Reading the interface of a minibinder against a methyltransferase domain

The starting design is a 63-residue minibinder modeled against a histidine-specific, SAM-dependent methyltransferase domain-containing protein from Actinomycetes. The binder's last strand pairs with a target strand, and its first helix lies across neighboring target side chains. Nothing here is measured in a lab: structures and outcomes alike are computed predictions.

Target sequence: MERRLPEDFFAAALRDDVLKGLTADPKWLPPKWVYDARGSELFEEITRLLVFLGGTIGNLLPEERSVFLGRVRAGLRPGEWLLLGTDLVKDPDTLVAAYDDAAGVTAEFNKNVLAVVDRELNGDFDPNDFEHVALWDPRAEWIEMRLRARRELTVRLRELDLVVSFDAGEELRTEISAKFRREGVERELAAAGFALRQWWTDSEGRFGLSLAEAV

Starting design: MSLWEKIAEAIEFILKKYGIDVEEITAEEGYIKLKVKGYDVYVYVVYDKYRPDDIELRIFLRR

Predicted starting complex, target first:
């Protein structure tokens, strides 16, 4: 059975190209083949490739990743593709140092969540009352970022009519960052209905790319 | 290797599974052009503006 280009393909491609071309100097328009009245009838969509290379998959708990991958799979037909990026497990001391850098950049970023809460909820957190903590959970294989109260303190979030007390040394968790192994990624993909077909790493083994086929 | 070069390698692998050998591939931000003997192959890139780290590519063939 011959497939046609979907109507949204031609319209969306045309809009983007025309906008770019007619606002350029000199003005241009896309190649004639895009505008052929029969163009959509002559092309067959053979597959799709979804790409998820942002760092957010590692910020999901295992159950949340299972739901995410299941949702991705449900949107694909057998023989369509996923390209997935994952940060890899490496030496724990190196990992902790990356999330607790000597320049304090990660600490400042972590503490910024308090400023966001203060702004959005009329709160009175003082980031200087908290210490950035990064630790490796060897069982879960994730970095956990926390903020530790330096002293006993109370915070008000006025938009919520909420008062929160902290003991000295009390911690709150702000983020996890899961690190992956090829075999673990393959298992999670398989459980969601994907077969891992290709695997690439960077030269230092810090990042993995999985090309997975929906089965 | 850039994001788009990684995507280009994935596309080349996929096309090879369809029996299509890529002669040349150009990969730049938002743009992938392929040269394939005997076919016109087009990659349409779809951004999800609500999820800017997520990209959909639809791969089309014309003989």

The first round is R62A. The binder's Arg62, at the end of the pairing strand, rests against target Leu42 and Phe43. The modeled complex suggests that R62A greatly loosens binding compared with the starting design. No reliable pose emerges, but arginine's long hydrocarbon stem may cover this greasy patch in a way a methyl group cannot.

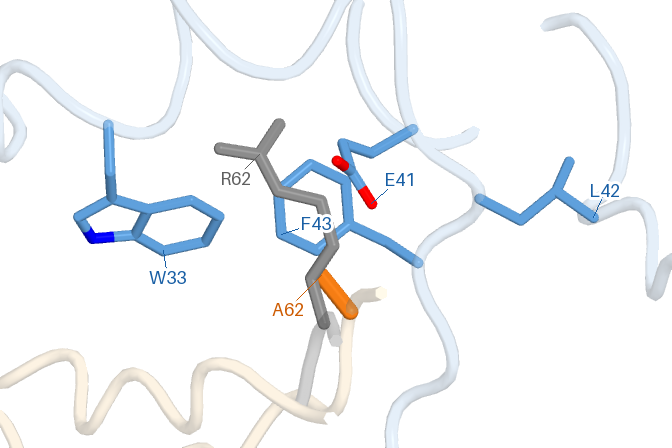
R62A near target Trp33, Leu42 and Phe43, with the old side chain gray, the new one orange and target residues blue. Throughout, dashed lines are the polar contacts of just the one model drawn; a bond that most other predictions lack is treated as absent in the text.

Next comes I7L+I59H. Binder Ile7, on the helix, touches target Val51, while binder Ile59 packs against target Ile46 and Thr47 and shares backbone hydrogen bonds with them. This variant's predicted engagement with the target fades sharply, leaving no trustworthy placement. A polar ring may suit the strand position poorly, though either mutation could be responsible.

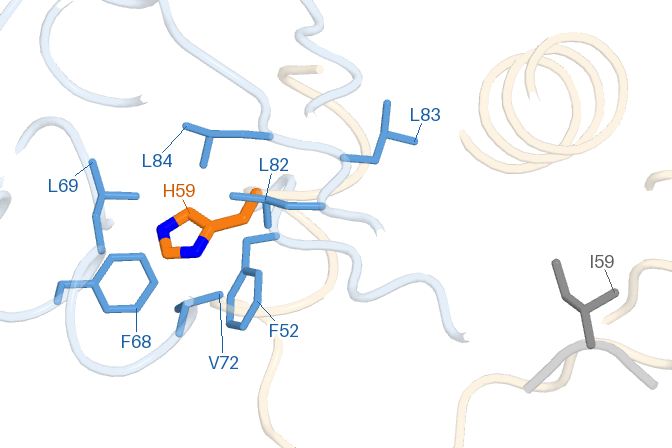
I59H overlaid on the earlier pose, with target residues including Phe52, Leu82, Leu83 and Leu84.

I14L+Y18G alters two helix positions. Binder Ile14 sits against target Leu49, Trp81 and Leu211. Binder Tyr18 covers target Ile46 and Thr47 and hydrogen-bonds to the Ile46 backbone. The pair is predicted to weaken binding severely, and the model cannot dock it with confidence. Glycine removes the ring and tends to destabilize helices, but the reshaped side chain at 14 may also contribute.

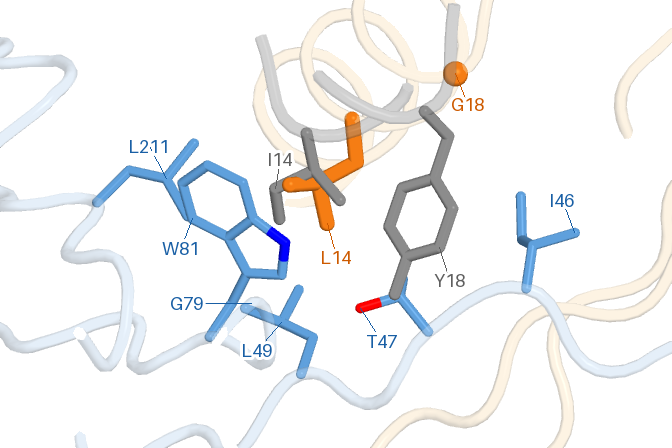
I14L+Y18G with target Ile46, Thr47, Leu49, Trp81 and Leu211.

Y42E replaces a binder tyrosine that leans on target Trp33 from the third strand. Adding it should make modeled binding weaker. Glu42 touches target Phe43 instead, and a carboxylate is presumably a poorer partner than a ring for this aromatic surface.

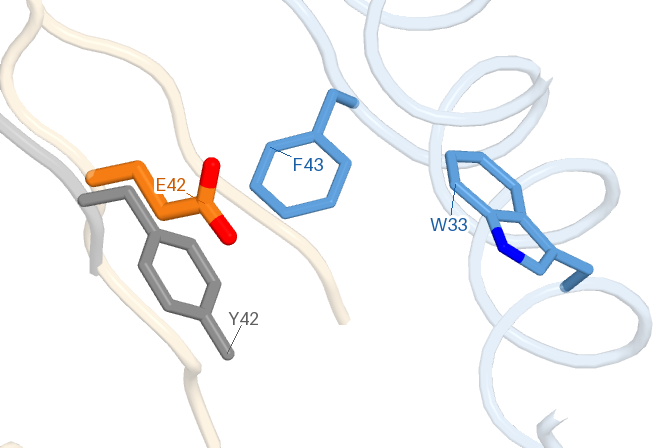
Y42E beside target Trp33 and Phe43.

In L15Y+Y18R, binder Leu15 only grazes target Ile46, and Tyr18 is again the ring over target Ile46 and Thr47. Probably, going by the model, the pair leaves the binder holding on far less tightly. No dependable pose is found. Both variants lacking Tyr18 fare badly, which hints that the ring matters, but each carries a second mutation.

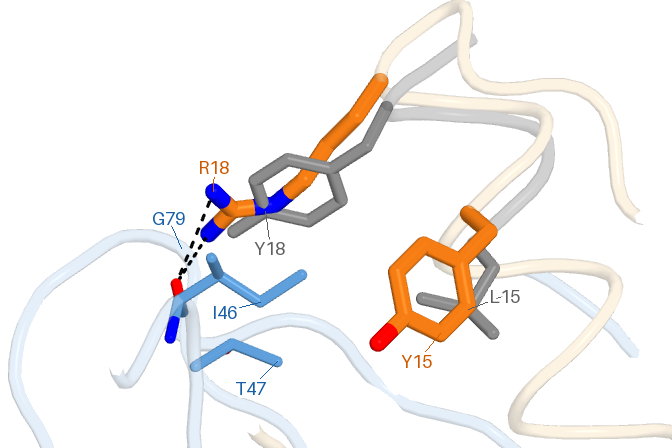
L15Y+Y18R near target Ile46, Thr47 and Gly79.

L61A trims binder Leu61, which touches target Ile46 and makes a backbone hydrogen bond with target Glu44. Introduced into the starting design, it produces a predicted gain in binding and becomes the current lead. Ala61 keeps both interactions, and farther along, binder Asp53 gains a backbone hydrogen bond with target Leu53. Perhaps the smaller side chain lets the strands settle together more fully.

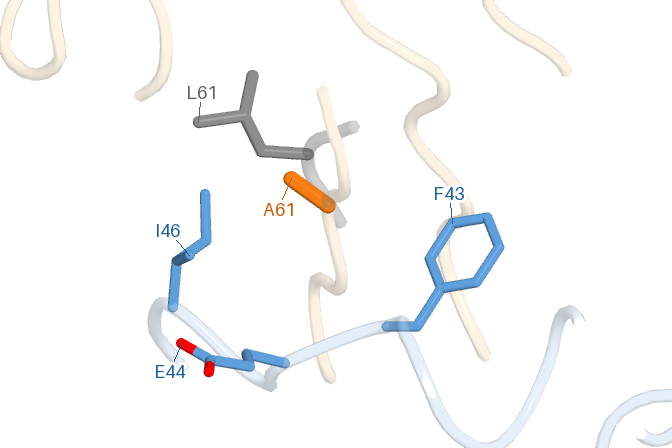
L61A with target Phe43, Glu44 and Ile46.

The following round adds K6Y+E56D. Binder Lys6 lies against target Leu209, while binder Glu56 forms a salt bridge with target Arg48 and touches target Leu50. The modeled complex suggests that the pair tightens binding, so the current lead becomes K6Y+E56D+L61A, the base for the rounds that follow. Tyr6 reaches target Trp200 as well as Leu209, Asp56 keeps its predecessor's contacts, and binder Tyr31 now meets target Trp28. Extra aromatic packing is a plausible reason, although neither mutation is tested alone.

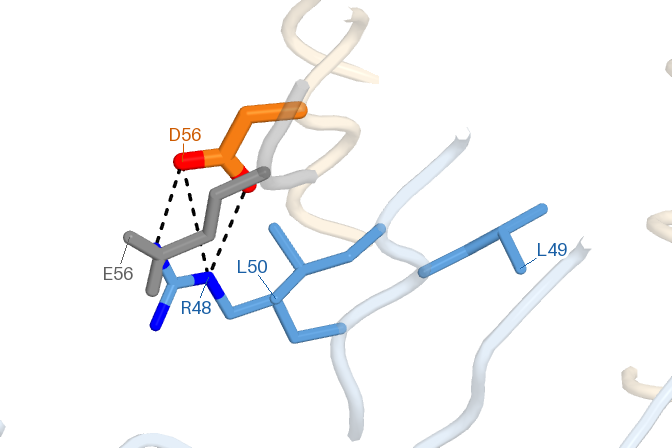
E56D with target Arg48, Leu49 and Leu50.

F13Q+D53L changes both the helix and a loop. Binder Phe13 spreads across target Trp81, Arg197, Gln198 and Leu211, and binder Asp53 touches target Leu53 and Gly54, with its backbone bond to the former. The variant's computed engagement with the target falls steeply. Gln13 retains only Gln198, and the new leucine keeps only Gly54, losing the backbone bond. Binder Glu9 also stops packing on target Trp200, while binder Ile7 gains packing on target Val51. The lost ring and the disturbed loop could each be costly.

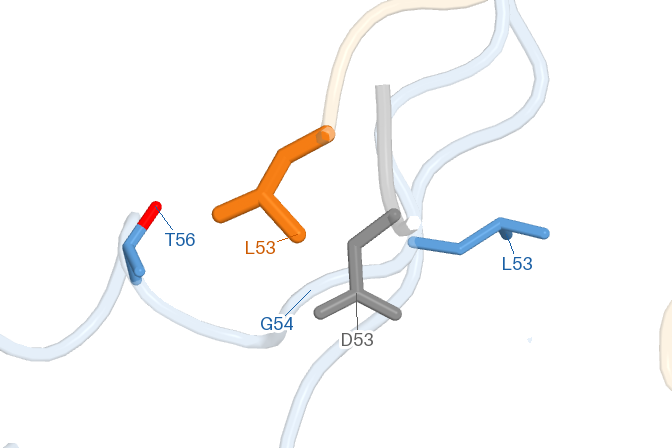
D53L near target Leu53, Gly54 and Thr56.

D40E lengthens binder Asp40, which lies against target Trp33 and Phe43, by one methylene. It is predicted to weaken binding drastically, and no credible complex results. The charge is unchanged, so fit may be the issue, but the contacts do not explain so large an effect.

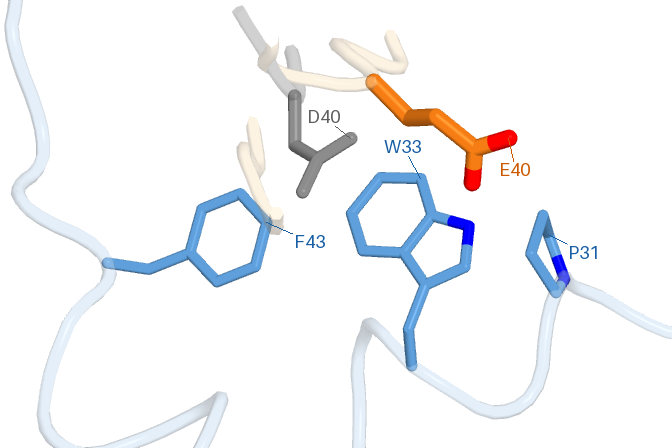
D40E overlaid on the earlier pose, with target Pro31, Trp33 and Phe43.

K17L swaps binder Lys17, which packs against target Trp81 and forms a salt bridge with target Glu213, close to the like charge of target Arg197. Adding it to the current lead should make predicted binding weaker. Leu17 still touches Trp81 but cannot pair with Glu213, so the salt bridge seems worth more than relief from the nearby positive charge.

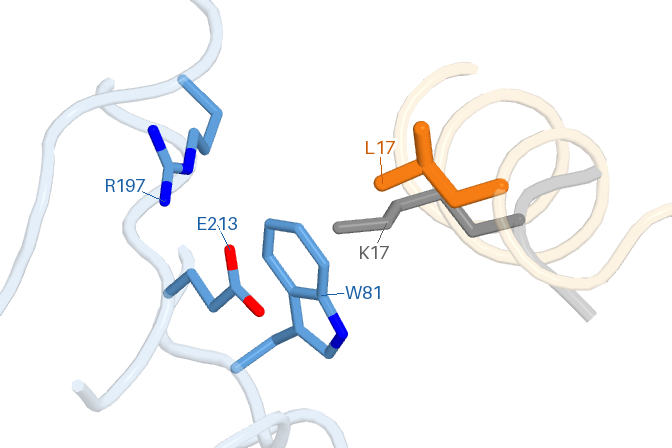
K17L with target Trp81, Arg197 and Glu213.

L3D+D40E combines the longer acid by target Trp33 and Phe43 with a change to binder Leu3, which touches target Leu53. The model indicates that this probably leaves the binder far less tightly bound, with no convincing pose. D40E is already damaging alone, so little can be concluded about L3D.

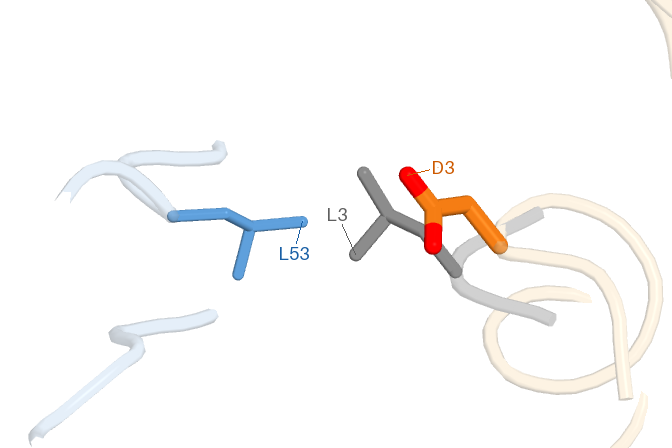
L3D overlaid on the earlier pose, beside target Leu53.

I55A+L57I returns to the pairing strand, where binder Ile55 and Leu57 make both backbone bonds and side-chain contacts with target Val51 and Leu49, respectively. Introduced into the current lead, the pair produces a large predicted loss in binding, and its placement is uncertain. Shrinking one side chain and reshaping the other may spoil the hydrophobic fit between the strands.

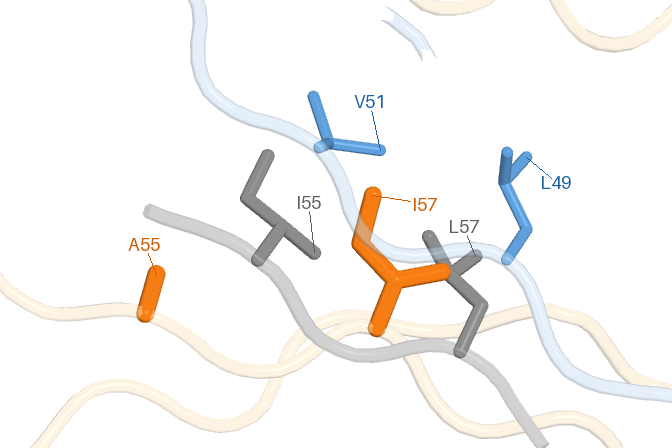
I55A+L57I overlaid on the earlier pose, with target Leu49 and Val51.

I7V shortens binder Ile7, which in the current lead just brushes target Val51, Leu53 and Leu83. The modeled complex suggests that binding loosens. Val7 brushes the same residues, and binder Ala10 gains contact with target Leu83, so the contacts offer no clear explanation.

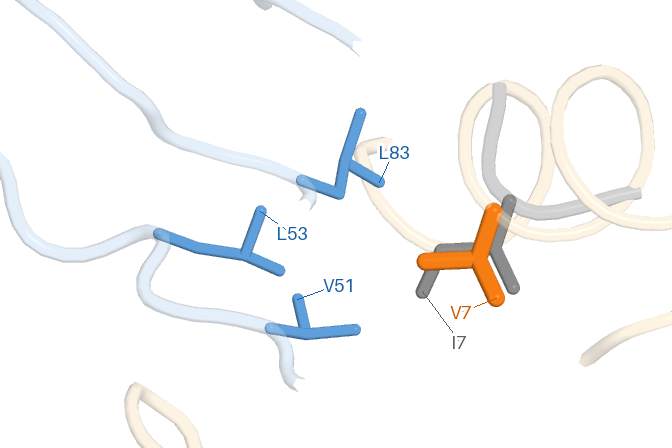
I7V near target Val51, Leu53 and Leu83.

L57I on its own moves the branch point of the binder side chain that packs against target Leu49. Predicted engagement with the target drops sharply. Ile57 keeps that contact and its backbone bond, but the pose shifts. Binder Glu9 loses its packing on target Trp200, binder Asp40 leaves target Phe43, and binder Asp53 loses its backbone bond, while binder Ala10 picks up target Leu83. Branching next to the backbone apparently disturbs how the whole binder sits.

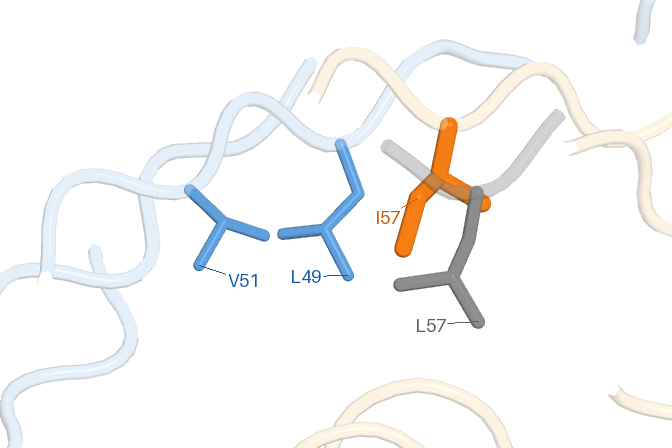
L57I with target Leu49 and Val51.

L3D+L57I changes the two binder leucines that touch target Leu53 and Leu49, respectively. It is predicted to weaken binding greatly, and the model settles on no reliable pose. L57I alone could account for that, so the effect of L3D remains unresolved.

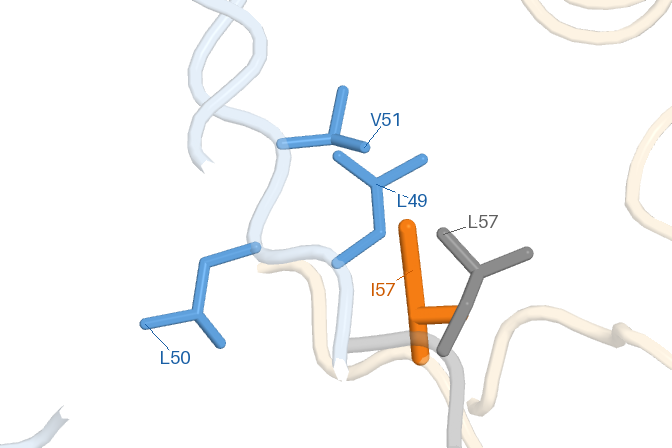
L57I overlaid on the earlier pose, with target Leu49, Leu50 and Val51.

The best design overall is K6Y+E56D+L61A, with a confidently modeled interface and predicted binding far better than the start.

Final design: MSLWEYIAEAIEFILKKYGIDVEEITAEEGYIKLKVKGYDVYVYVVYDKYRPDDIDLRIFARR

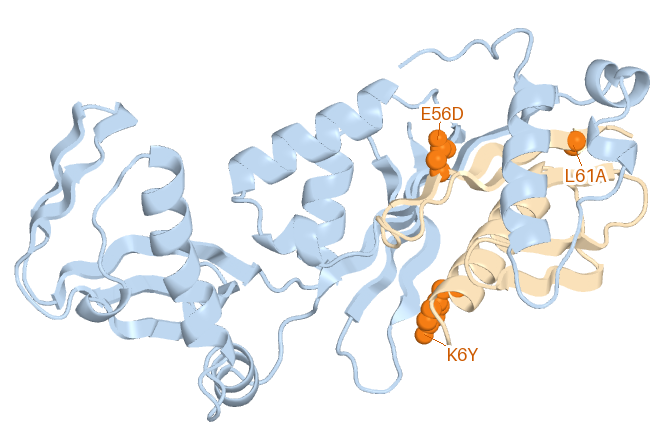
The final complex, with the target pale blue, the binder pale orange and side chains that differ from the start as orange spheres.

For this target, the predictions favor a strand that pairs along target Glu44 to Val51, extended by a loop backbone bond to target Leu53. On that binder strand they favor leucine at 57, a small residue at 61 and arginine over alanine at 62. The best design also keeps isoleucines at 55 and 59 and an acid at 56 facing target Arg48.

On the binder's helix, the predictions favor isoleucine over valine at 7 and a lysine at 17 for target Glu213. Ile14 and aromatic rings at 6, 13 and 18 cover the target's hydrophobic surface, though the evidence for these comes only from paired mutations. On the binder's third strand, Asp40 and Tyr42 both fare better than glutamate. Avoid stripping large side chains from the hydrophobic patches, and do not assume that conservative swaps are safe, since D40E and L57I each bring a large predicted loss.